# Reading a nanobody interface with the flavin reductase RutF

The target is RutF, an NADH-FMN oxidoreductase of the flavin reductase (DIM6/NTAB) family from Actinomycetes. The site spans a helix bearing lysine and arginine, strands with hydrophobic side chains, and neighbouring polar loops. The binder is a 119-residue nanobody.

Target sequence: MDEFEDPKTLRRVFGTFATGVTVVTVGGSAPHGMTANSFTSVSLDPPLVLVCVGRDASMHGHLTKTGAFGVSVLAADQEDVARHFASRWRPAGHAQFDAVDWVPGTRIDAPLIGGALARFECTLWRTYDGGDHTIFLGRLLATDGPAGRNALLFLNGTFHALEHSGLSA

Starting nanobody: QVQLVESGGGLVQPGGSLRLSCAASGFTIDDYGMYWVRQAPGKGPEWLSHMSLDGITIKYTDSVKGRFTISRDNAKNTLYLQMNSLKPDDTAVYYCVALDSYHSLFLYWGQGTQVTVSS

Modelled complex:
């Protein structure tokens, strides 16, 4: 049988590609955040990024409705933030951000994660059909960073932090 | 429907052992990052151990390293936590947690099982 009819095999193979970790945020009357490892840079001219969001995820409806979003690239010591915005039990609306260090966007109505390695403010530029996901392209309006901090990494279903180099003795 | 059911908790004397089990349904356990988390009364959650999708990367927090062992049985779709040399400070509710990480990261929590270490 065709190995591509078994999603387990694809998940394991996809998981071998190491990524950073981001929190995608939207503002408005019911702000929402979602931890994602599908962020990538797309273009410098125009300045574009993308995230892939599952059609069944709450964020999918939020992105379609607001047309603007933030992306915060998490630092190595922010695994707890990553877990918070991955939780299905996180509070709805403004309460979702009560226990998180955040700042408002300068150009968009979205909370941005405090202490992040970098933060992006985007307007929705285009969407593309990605099968069980939608590809959301964002045109950058503002960026903040890089902050001289190590990145939070994700590989094979597991968070990793870059180790401090022992060479600086 | 992703479901996680923990079992094996109970009352144990200091120095004793327990083995916790987490039966998973609605997904295959080796498709997800798997965690054990505990929450003691009046404290925040402590992330004790995790296992990668392929079972090769295993990590422990310092407070349990050398005493606790995470393992899984893929045929039974079950995660385990073997707890040895138990201390009163290990008293907590223990949760099994699964991390879905296909483009977006989502955590699924079990209902927890109580472990009480006292004489």
């Amino acid at each position: 049988m065709d190995e591509f009819e078994d999603p387990k095999t694809l998940r394991r193979v996809f998981g071998t590609f190491a990524t950073g970790v981001t929190v995608v945020t939207v503002g408005g009357s019911a702000p929402h955040g979602m931890t994602a490892n599908s962020f990538t840079s797309v273009s410098l001219d125009p300045p574009l990024v993308l995230v892939c969001v599952g059609r069944d995820a709450s964020m999918h409806g939020h992105l379609t409705k607001t047309g603007a979003f933030g992306v915060s690239v998490l630092a190595a010591d922010q695994e707890d933030v990553a877990r918070h915005f991955a939780s299905r039990w996180r509070p709805a609306g403004h309460a979702q951000f009560d226990a998180v260090d955040w700042v408002p966007g300068t150009r968009i109505d979205a909370p941005l994660i405090g202490g992040a390695l970098a933060r992006f403010e985007c307007t929705l530029w285009r969407t593309y059909d990605g099968g069980d996901h939608t590809i959301f392209l964002g045109r950058l309006l503002a960026t903040d960073g890089p902050a001289g901090r190590n990145a939070l990494l994700f590989l094979n279903g597991t968070f990793h932090a870059l180790e401090h180099s022992g060479l600086s003795a | 429907q992703v479901q996680l059911v923990e079992s094996g908790g109970g009352l144990v004397q200091p120095g004793g052992s327990l083995r916790l089990s987490c039966a998973a349904s609605g997904f295959t356990i080796d498709d997800y990052g798997m965690y054990w988390v505990r929450q003691a009364p009046g404290k925040g959650p402590e992330w004790l151990s995790h296992m990668s999708l392929d079972g090769i990367t295993i990590k422990y927090t310092d407070s349990v390293k050398g005493r606790f062992t995470i393992s899984r049985d893929n045929a039974k779709n079950t995660l385990y936590l073997q707890m040895n040399s138990l201390k009163p400070d290990d008293t907590a509710v223990y949760y099994c947690v699964a991390l879905d990480s296909y483009h977006s990261l989502f955590l699924y929590w079990g209902q927890g099982t109580q472990v009480t270490v006292s004489s």

All structures and binding outcomes here come from computation, not measurement. Residues are numbered sequentially along each chain, without an antibody numbering scheme. Mutations are always in the nanobody, and each candidate is built on and compared with the incumbent, the best design so far.

## CDR3 and the target's strands

The first candidate combines Y102E and Y108G. Y102 rests against the target's F14 and H133, and Y108 against its R88. The pair is predicted to make a poorer binder than the starting design. No reliable bound arrangement emerges, so we cannot read new contacts, though losing both aromatic rings plausibly costs packing. The start remains the incumbent.

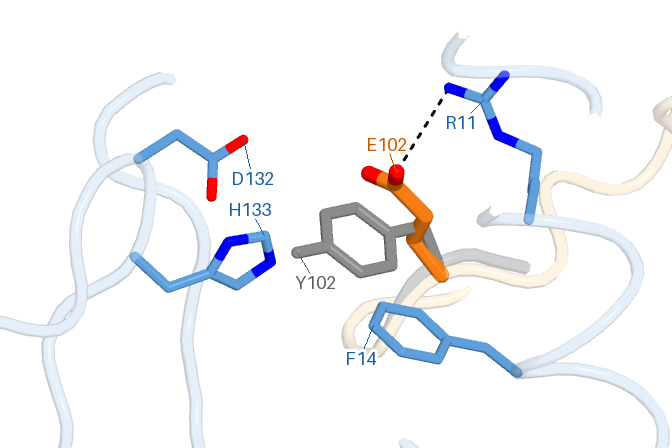
Y102E beside the target's R11, F14, D132 and H133, with the old side chain gray, the new one orange and target residues blue. Throughout, dashed lines are the polar contacts of just the one model drawn; the discussion ignores those that don't recur across predictions.

Next come H103N and F106Y. H103 hydrogen-bonds through its backbone to the target's N37 and S38 and lies against C52 and H133, while F106 touches its M34. The modelled complex forms about as readily, and the incumbent stays. N103 keeps those contacts and adds a hydrogen bond to H133, whereas Y106 only grazes M34. Backbone bonding probably helps position 103 tolerate the swap.

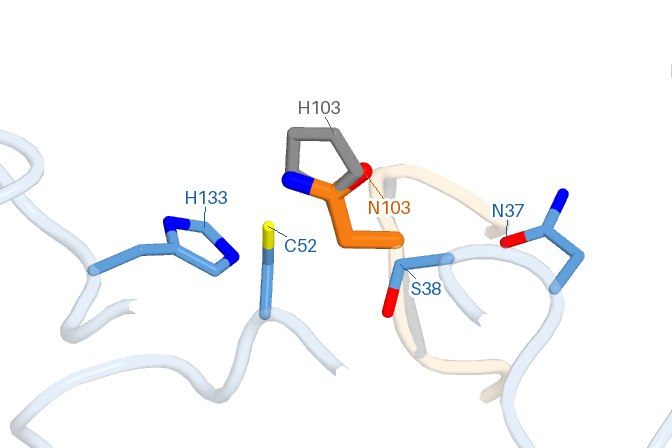
H103N among the target's N37, S38, C52 and H133.

S101F and S104E replace two serines, the first touching the target's N37 and F154, the second its M34. Predicted binding improves, and this becomes the incumbent. F101 meets the target's R11, F154 and G157, while E104 keeps M34 and hydrogen-bonds to H133 and the backbone of G54. Both longer side chains reach partners that serine misses, so either could be responsible.

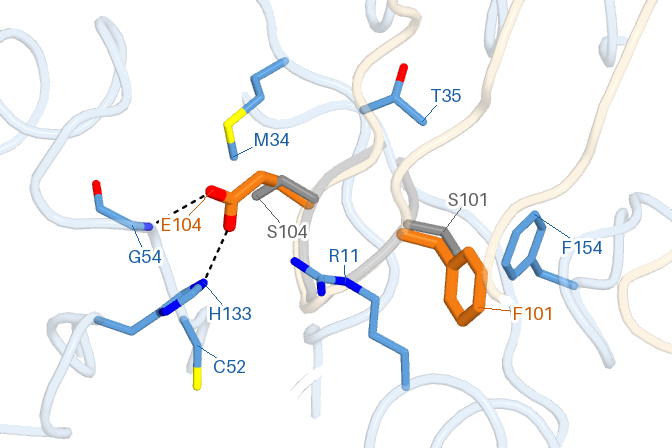
S101F and S104E with the target's R11, M34, G54, H133 and F154.

G33H alters a CDR1 glycine that skims the target's G157, and E104K reverses the charge beside its G54 and H133. This candidate is expected to bind far less tightly than the incumbent, and is dropped. The model finds no trustworthy placement. Lysine cannot accept glutamate's hydrogen bonds and histidine may crowd position 33, but both explanations are conjecture.

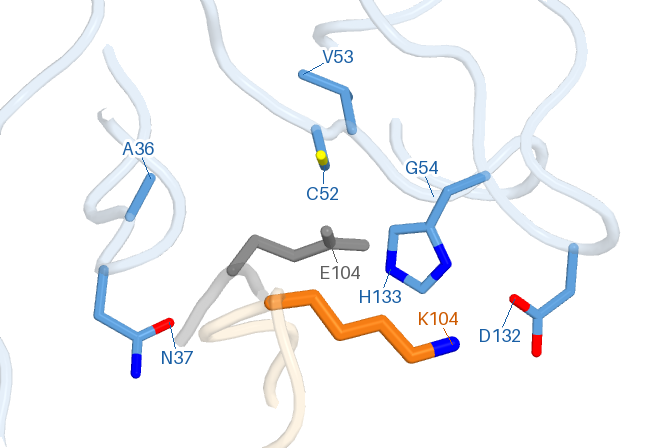
E104K near the target's C52, G54, D132 and H133.

Now consider L105A with F106R. L105 pairs its backbone with the target's T35 and covers A36, N37, F154 and F159, while F106 leans on its M34. All told, the variant is predicted to bind more strongly and becomes the incumbent. A105 keeps the backbone bond, and R106 forms a salt bridge with the target's D56. The binder's F101 now reaches V21, T35 and A36, apparently moving into space the leucine has vacated. Shrinking one residue can make room for another, although the salt bridge may also explain the gain.

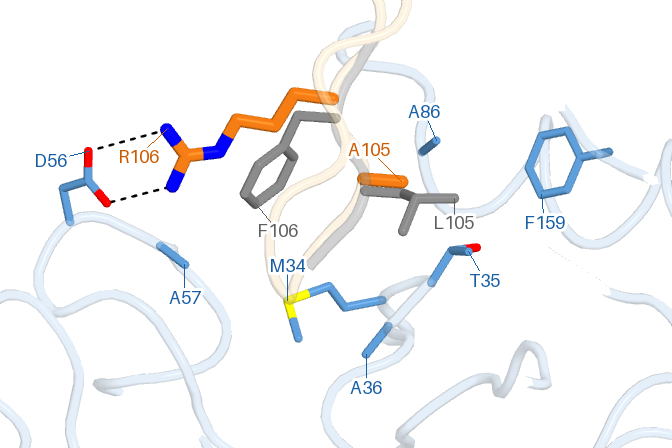
L105A and F106R beside the target's M34, T35, A36, D56 and F159.

D100E lengthens the acid paired with the target's R11. It comes with F101L, which removes the ring from a pocket lined by the target's V21, T35, A36, N37, F154 and F159. The resulting binder is expected to grip less firmly and is set aside. E100 retains the salt bridge, but L101 loses V21 and T35, making incomplete pocket filling the likelier cause.

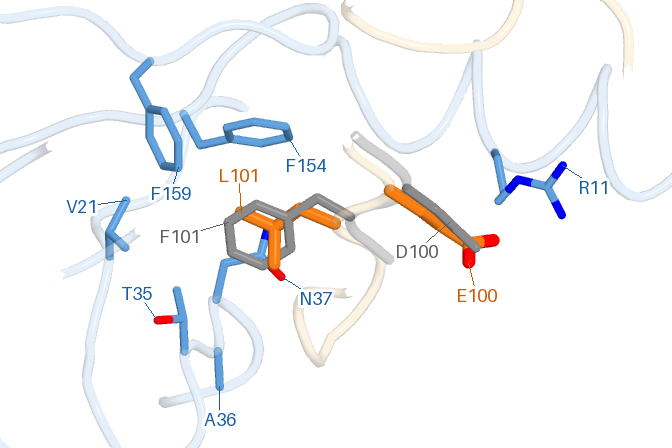
D100E and F101L with the target's R11, V21, T35, F154 and F159.

## The CDR loops and the rim of the site

D31S removes an acid that touches the target's K8 and pairs with R12, while E104S removes the one bonded to its G54 and H133. The computed result is a poorer binder, so the incumbent stands. S31 scarcely reaches K8, and S104 keeps only M34. The lost polar bonds seem to outweigh any relief from taking E104 away from the target's similarly charged D56.

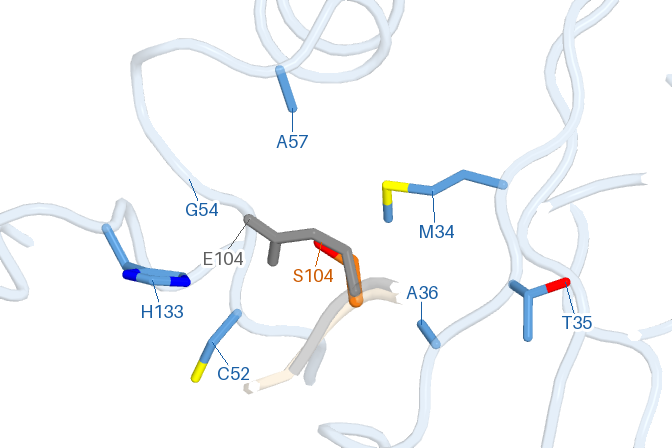
E104S near the target's M34, G54 and H133.

F101Y adds a hydroxyl to the pocket ring. L107G strips a side chain lying against the target's R83 and A86, at a position whose backbone also bonds to A86. The complex is predicted to form far less readily, and neither mutation is kept. Y101 holds only F154 and F159, suggesting that the hydroxyl fits the pocket badly. G107 loses both packing and the backbone bond, perhaps because glycine loosens the loop.

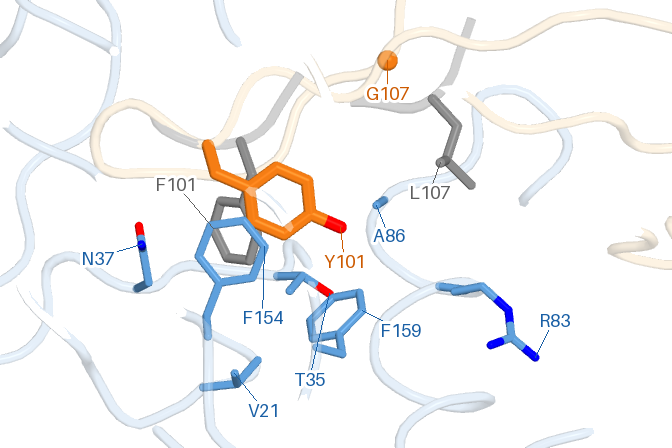
F101Y and L107G with the target's V21, R83, A86, F154 and F159.

S52D changes a serine that brushes the target's N156 and T158, and L107M revisits the leucine beside its R83 and A86. Predicted binding is about unchanged, and the incumbent stays. D52 remains peripheral, while M107 preserves the R83 contact and the backbone bond to A86. Another sizeable hydrophobic side chain appears acceptable at 107.

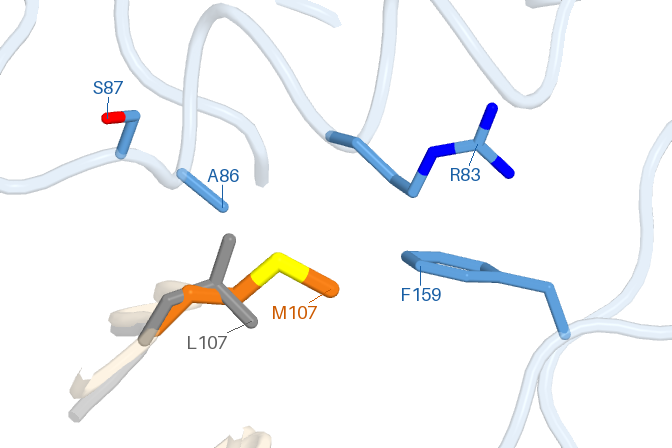
L107M beside the target's R83, A86 and S87.

L53F enlarges a CDR2 residue lying against the target's N156 and G157, while F101S returns the pocket residue to serine. This variant is predicted to bind far less tightly and is discarded. F53 adds contacts with the target's R12 and G15, but S101 keeps only N37 and F154. With alanine now at binder position 105, no large side chain fills the pocket, a likely contributor to the loss.

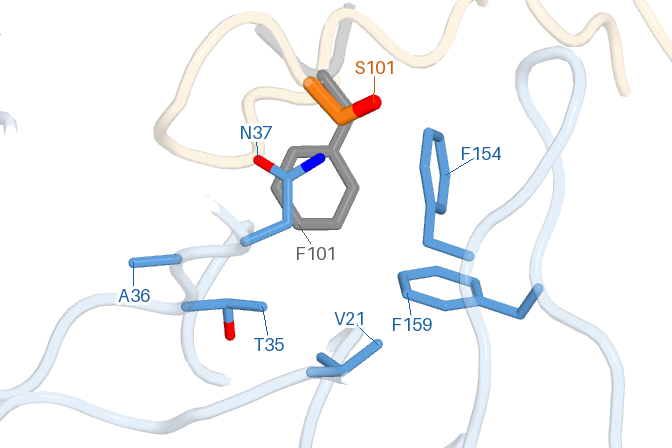
F101S among the target's V21, T35, A36, N37, F154 and F159.

D30Y and D31W replace the CDR1 acids, both salt-bridged to the target's R12, with D31 also touching K8. Overall, the variant is predicted to bind more weakly and is not retained. Y30 finds no lasting partner, and W31 merely rests against K8. Aromatic bulk seems a poor substitute for charge pairing along this basic helix.

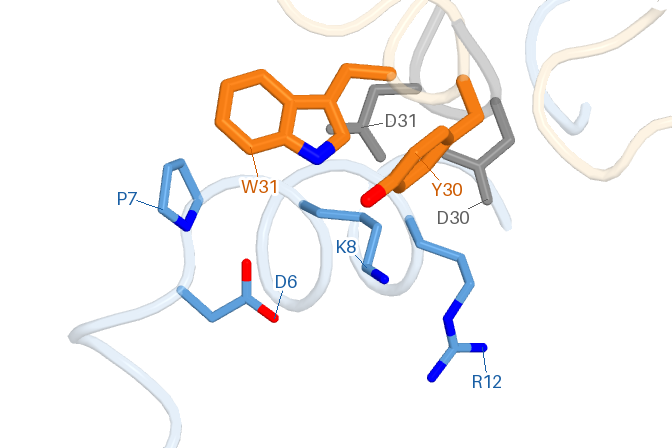
D30Y and D31W near the target's K8 and R12.

L53F and E104S now appear together, changing the leucine by the target's N156 and G157 and the glutamate bonded to its G54 and H133. The modelled grip is far less firm, so the incumbent remains. S104 again loses its hydrogen bonds, and F53 again adds contact with R12. The drop exceeds that for E104S with D31S, casting suspicion on F53, although its contacts do not show why.

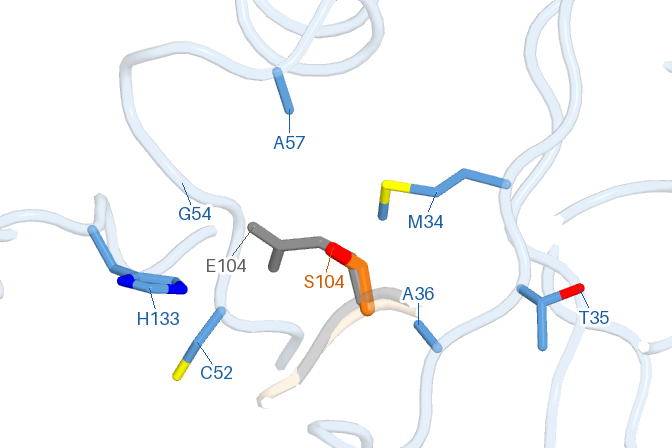
E104S beside the target's M34, C52, G54 and H133.

Y102D and L107E introduce acids where tyrosine meets the target's F14 and H133 and leucine meets its R83 and A86. The pair is predicted to make a far poorer binder and is rejected. D102 hardly engages either partner. E107 keeps its backbone bond but loses R83, forming no salt bridge with it. A nearby arginine does not guarantee a charge pair, and both positions probably depend more on packing.

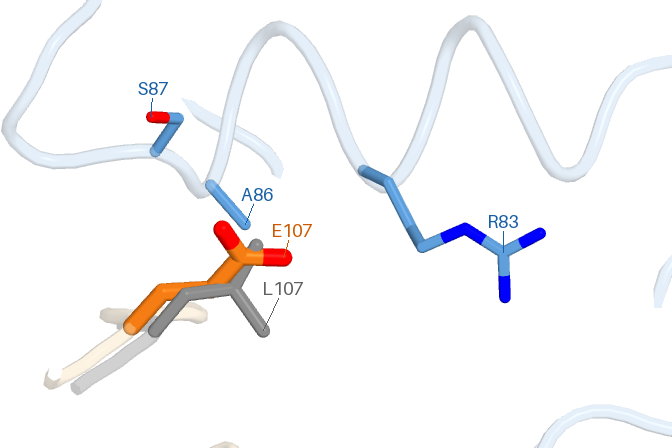
L107E next to the target's R83, A86 and S87.

## The pocket and the CDR2 edge

F101I puts a branched side chain in place of the pocket ring, and A105Y enlarges the alanine bonded to the target's T35. In the prediction, the complex forms far less readily, and the candidate is dropped. No dependable docking results. Isoleucine may fit the pocket poorly or tyrosine may crowd it, but there are no contacts to check.

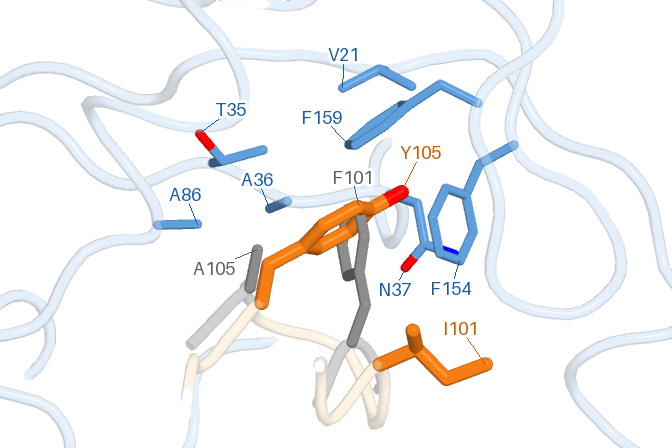
F101I and A105Y with the target's V21, T35, A86, F154 and F159.

H50R replaces a histidine hydrogen-bonded to the target's T158, and S52Y enlarges the serine skimming its N156 and T158. Predicted binding deteriorates, leaving the incumbent in place. Y52 lies against T158, while R50 gives up that residue and pairs with the target's E79, close to the positive R83. Repulsion and the lost hydrogen bond may outweigh the new salt bridge.

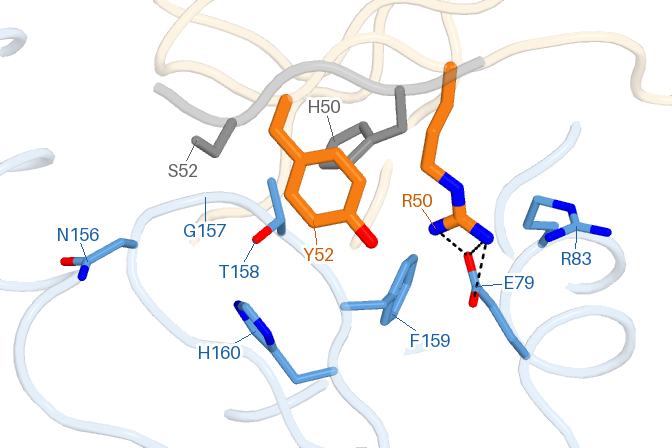
H50R and S52Y near the target's E79, R83, N156 and T158.

L99S shortens a leucine touching the target's F154 and F159, and A105W puts a large ring on the residue paired with its T35. This variant is predicted to bind less tightly than the incumbent, and is not kept. W105 reaches the target's A82, R83, A86 and F159, yet S99 loses steady contact and the binder's L53 leaves N156 and G157. The added packing apparently fails to repay these losses.

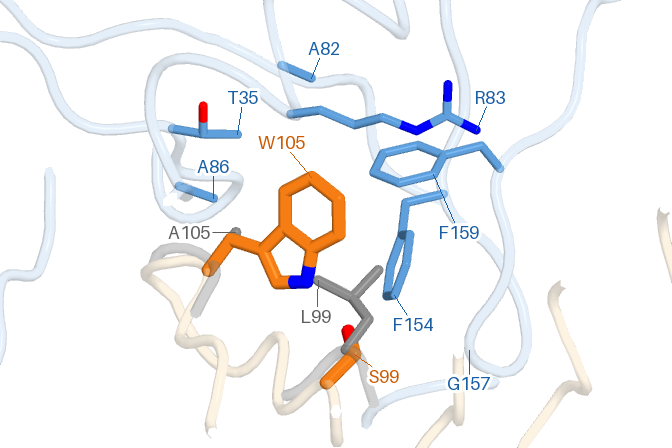
L99S and A105W with the target's T35, R83, A86, F154 and F159.

H50Y and L53R change the histidine bonded to the target's T158 and the leucine against its N156 and G157. Together they are predicted to strengthen binding, giving a new incumbent. Y50 keeps T158 and adds a hydrogen bond to the backbone of G157, a plausible source of the gain. R53 lies against N156 and R12 despite sharing the latter's charge, so its own contribution is unclear. Meanwhile, the binder's D30 loses its salt bridge to R12, and D31 gains one with K8.

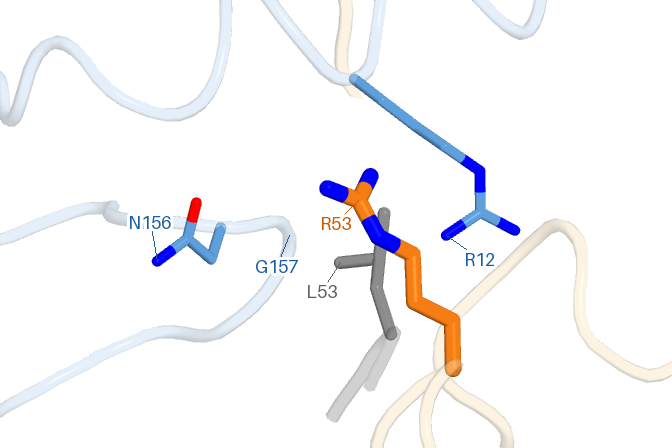
L53R beside the target's R12, N156 and G157.

## The whole interface

This last incumbent is the best design overall, carrying H50Y, L53R, S101F, S104E, L105A and F106R. It is predicted to bind far better than the start, with a confidently modelled interface.

Final nanobody: QVQLVESGGGLVQPGGSLRLSCAASGFTIDDYGMYWVRQAPGKGPEWLSYMSRDGITIKYTDSVKGRFTISRDNAKNTLYLQMNSLKPDDTAVYYCVALDFYHEARLYWGQGTQVTVSS

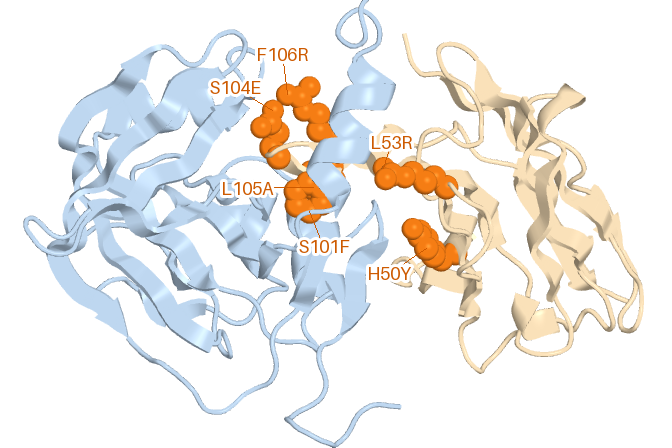
The final complex, with the target pale blue, the binder pale orange and side chains that differ from the start as orange spheres.

Because mutations come in pairs, preferences at single positions are inferences. The predictions favor a CDR3 that bonds through its backbone at 103, 105 and 107 to the target's N37, T35 and A86. They favor phenylalanine at binder position 101, filling the pocket around the target's V21, F154 and F159, with a small residue at 105 and leucine at 99. Position 102 suits an aromatic ring against the target's F14 and H133, and 107 suits leucine or methionine beside its R83.

Around this core, the predictions favor glutamate at 104 for the target's G54 and H133, arginine at 106 for its D56, and tyrosine at 50 for its G157 and T158. Acids at 30, 31 and 100 complement the target's basic helix. The predictions disfavor candidates that replace F101, enlarge A105, remove the acid at 104, put acids at 102 or 107, or carry glycine at 107 or phenylalanine at 53.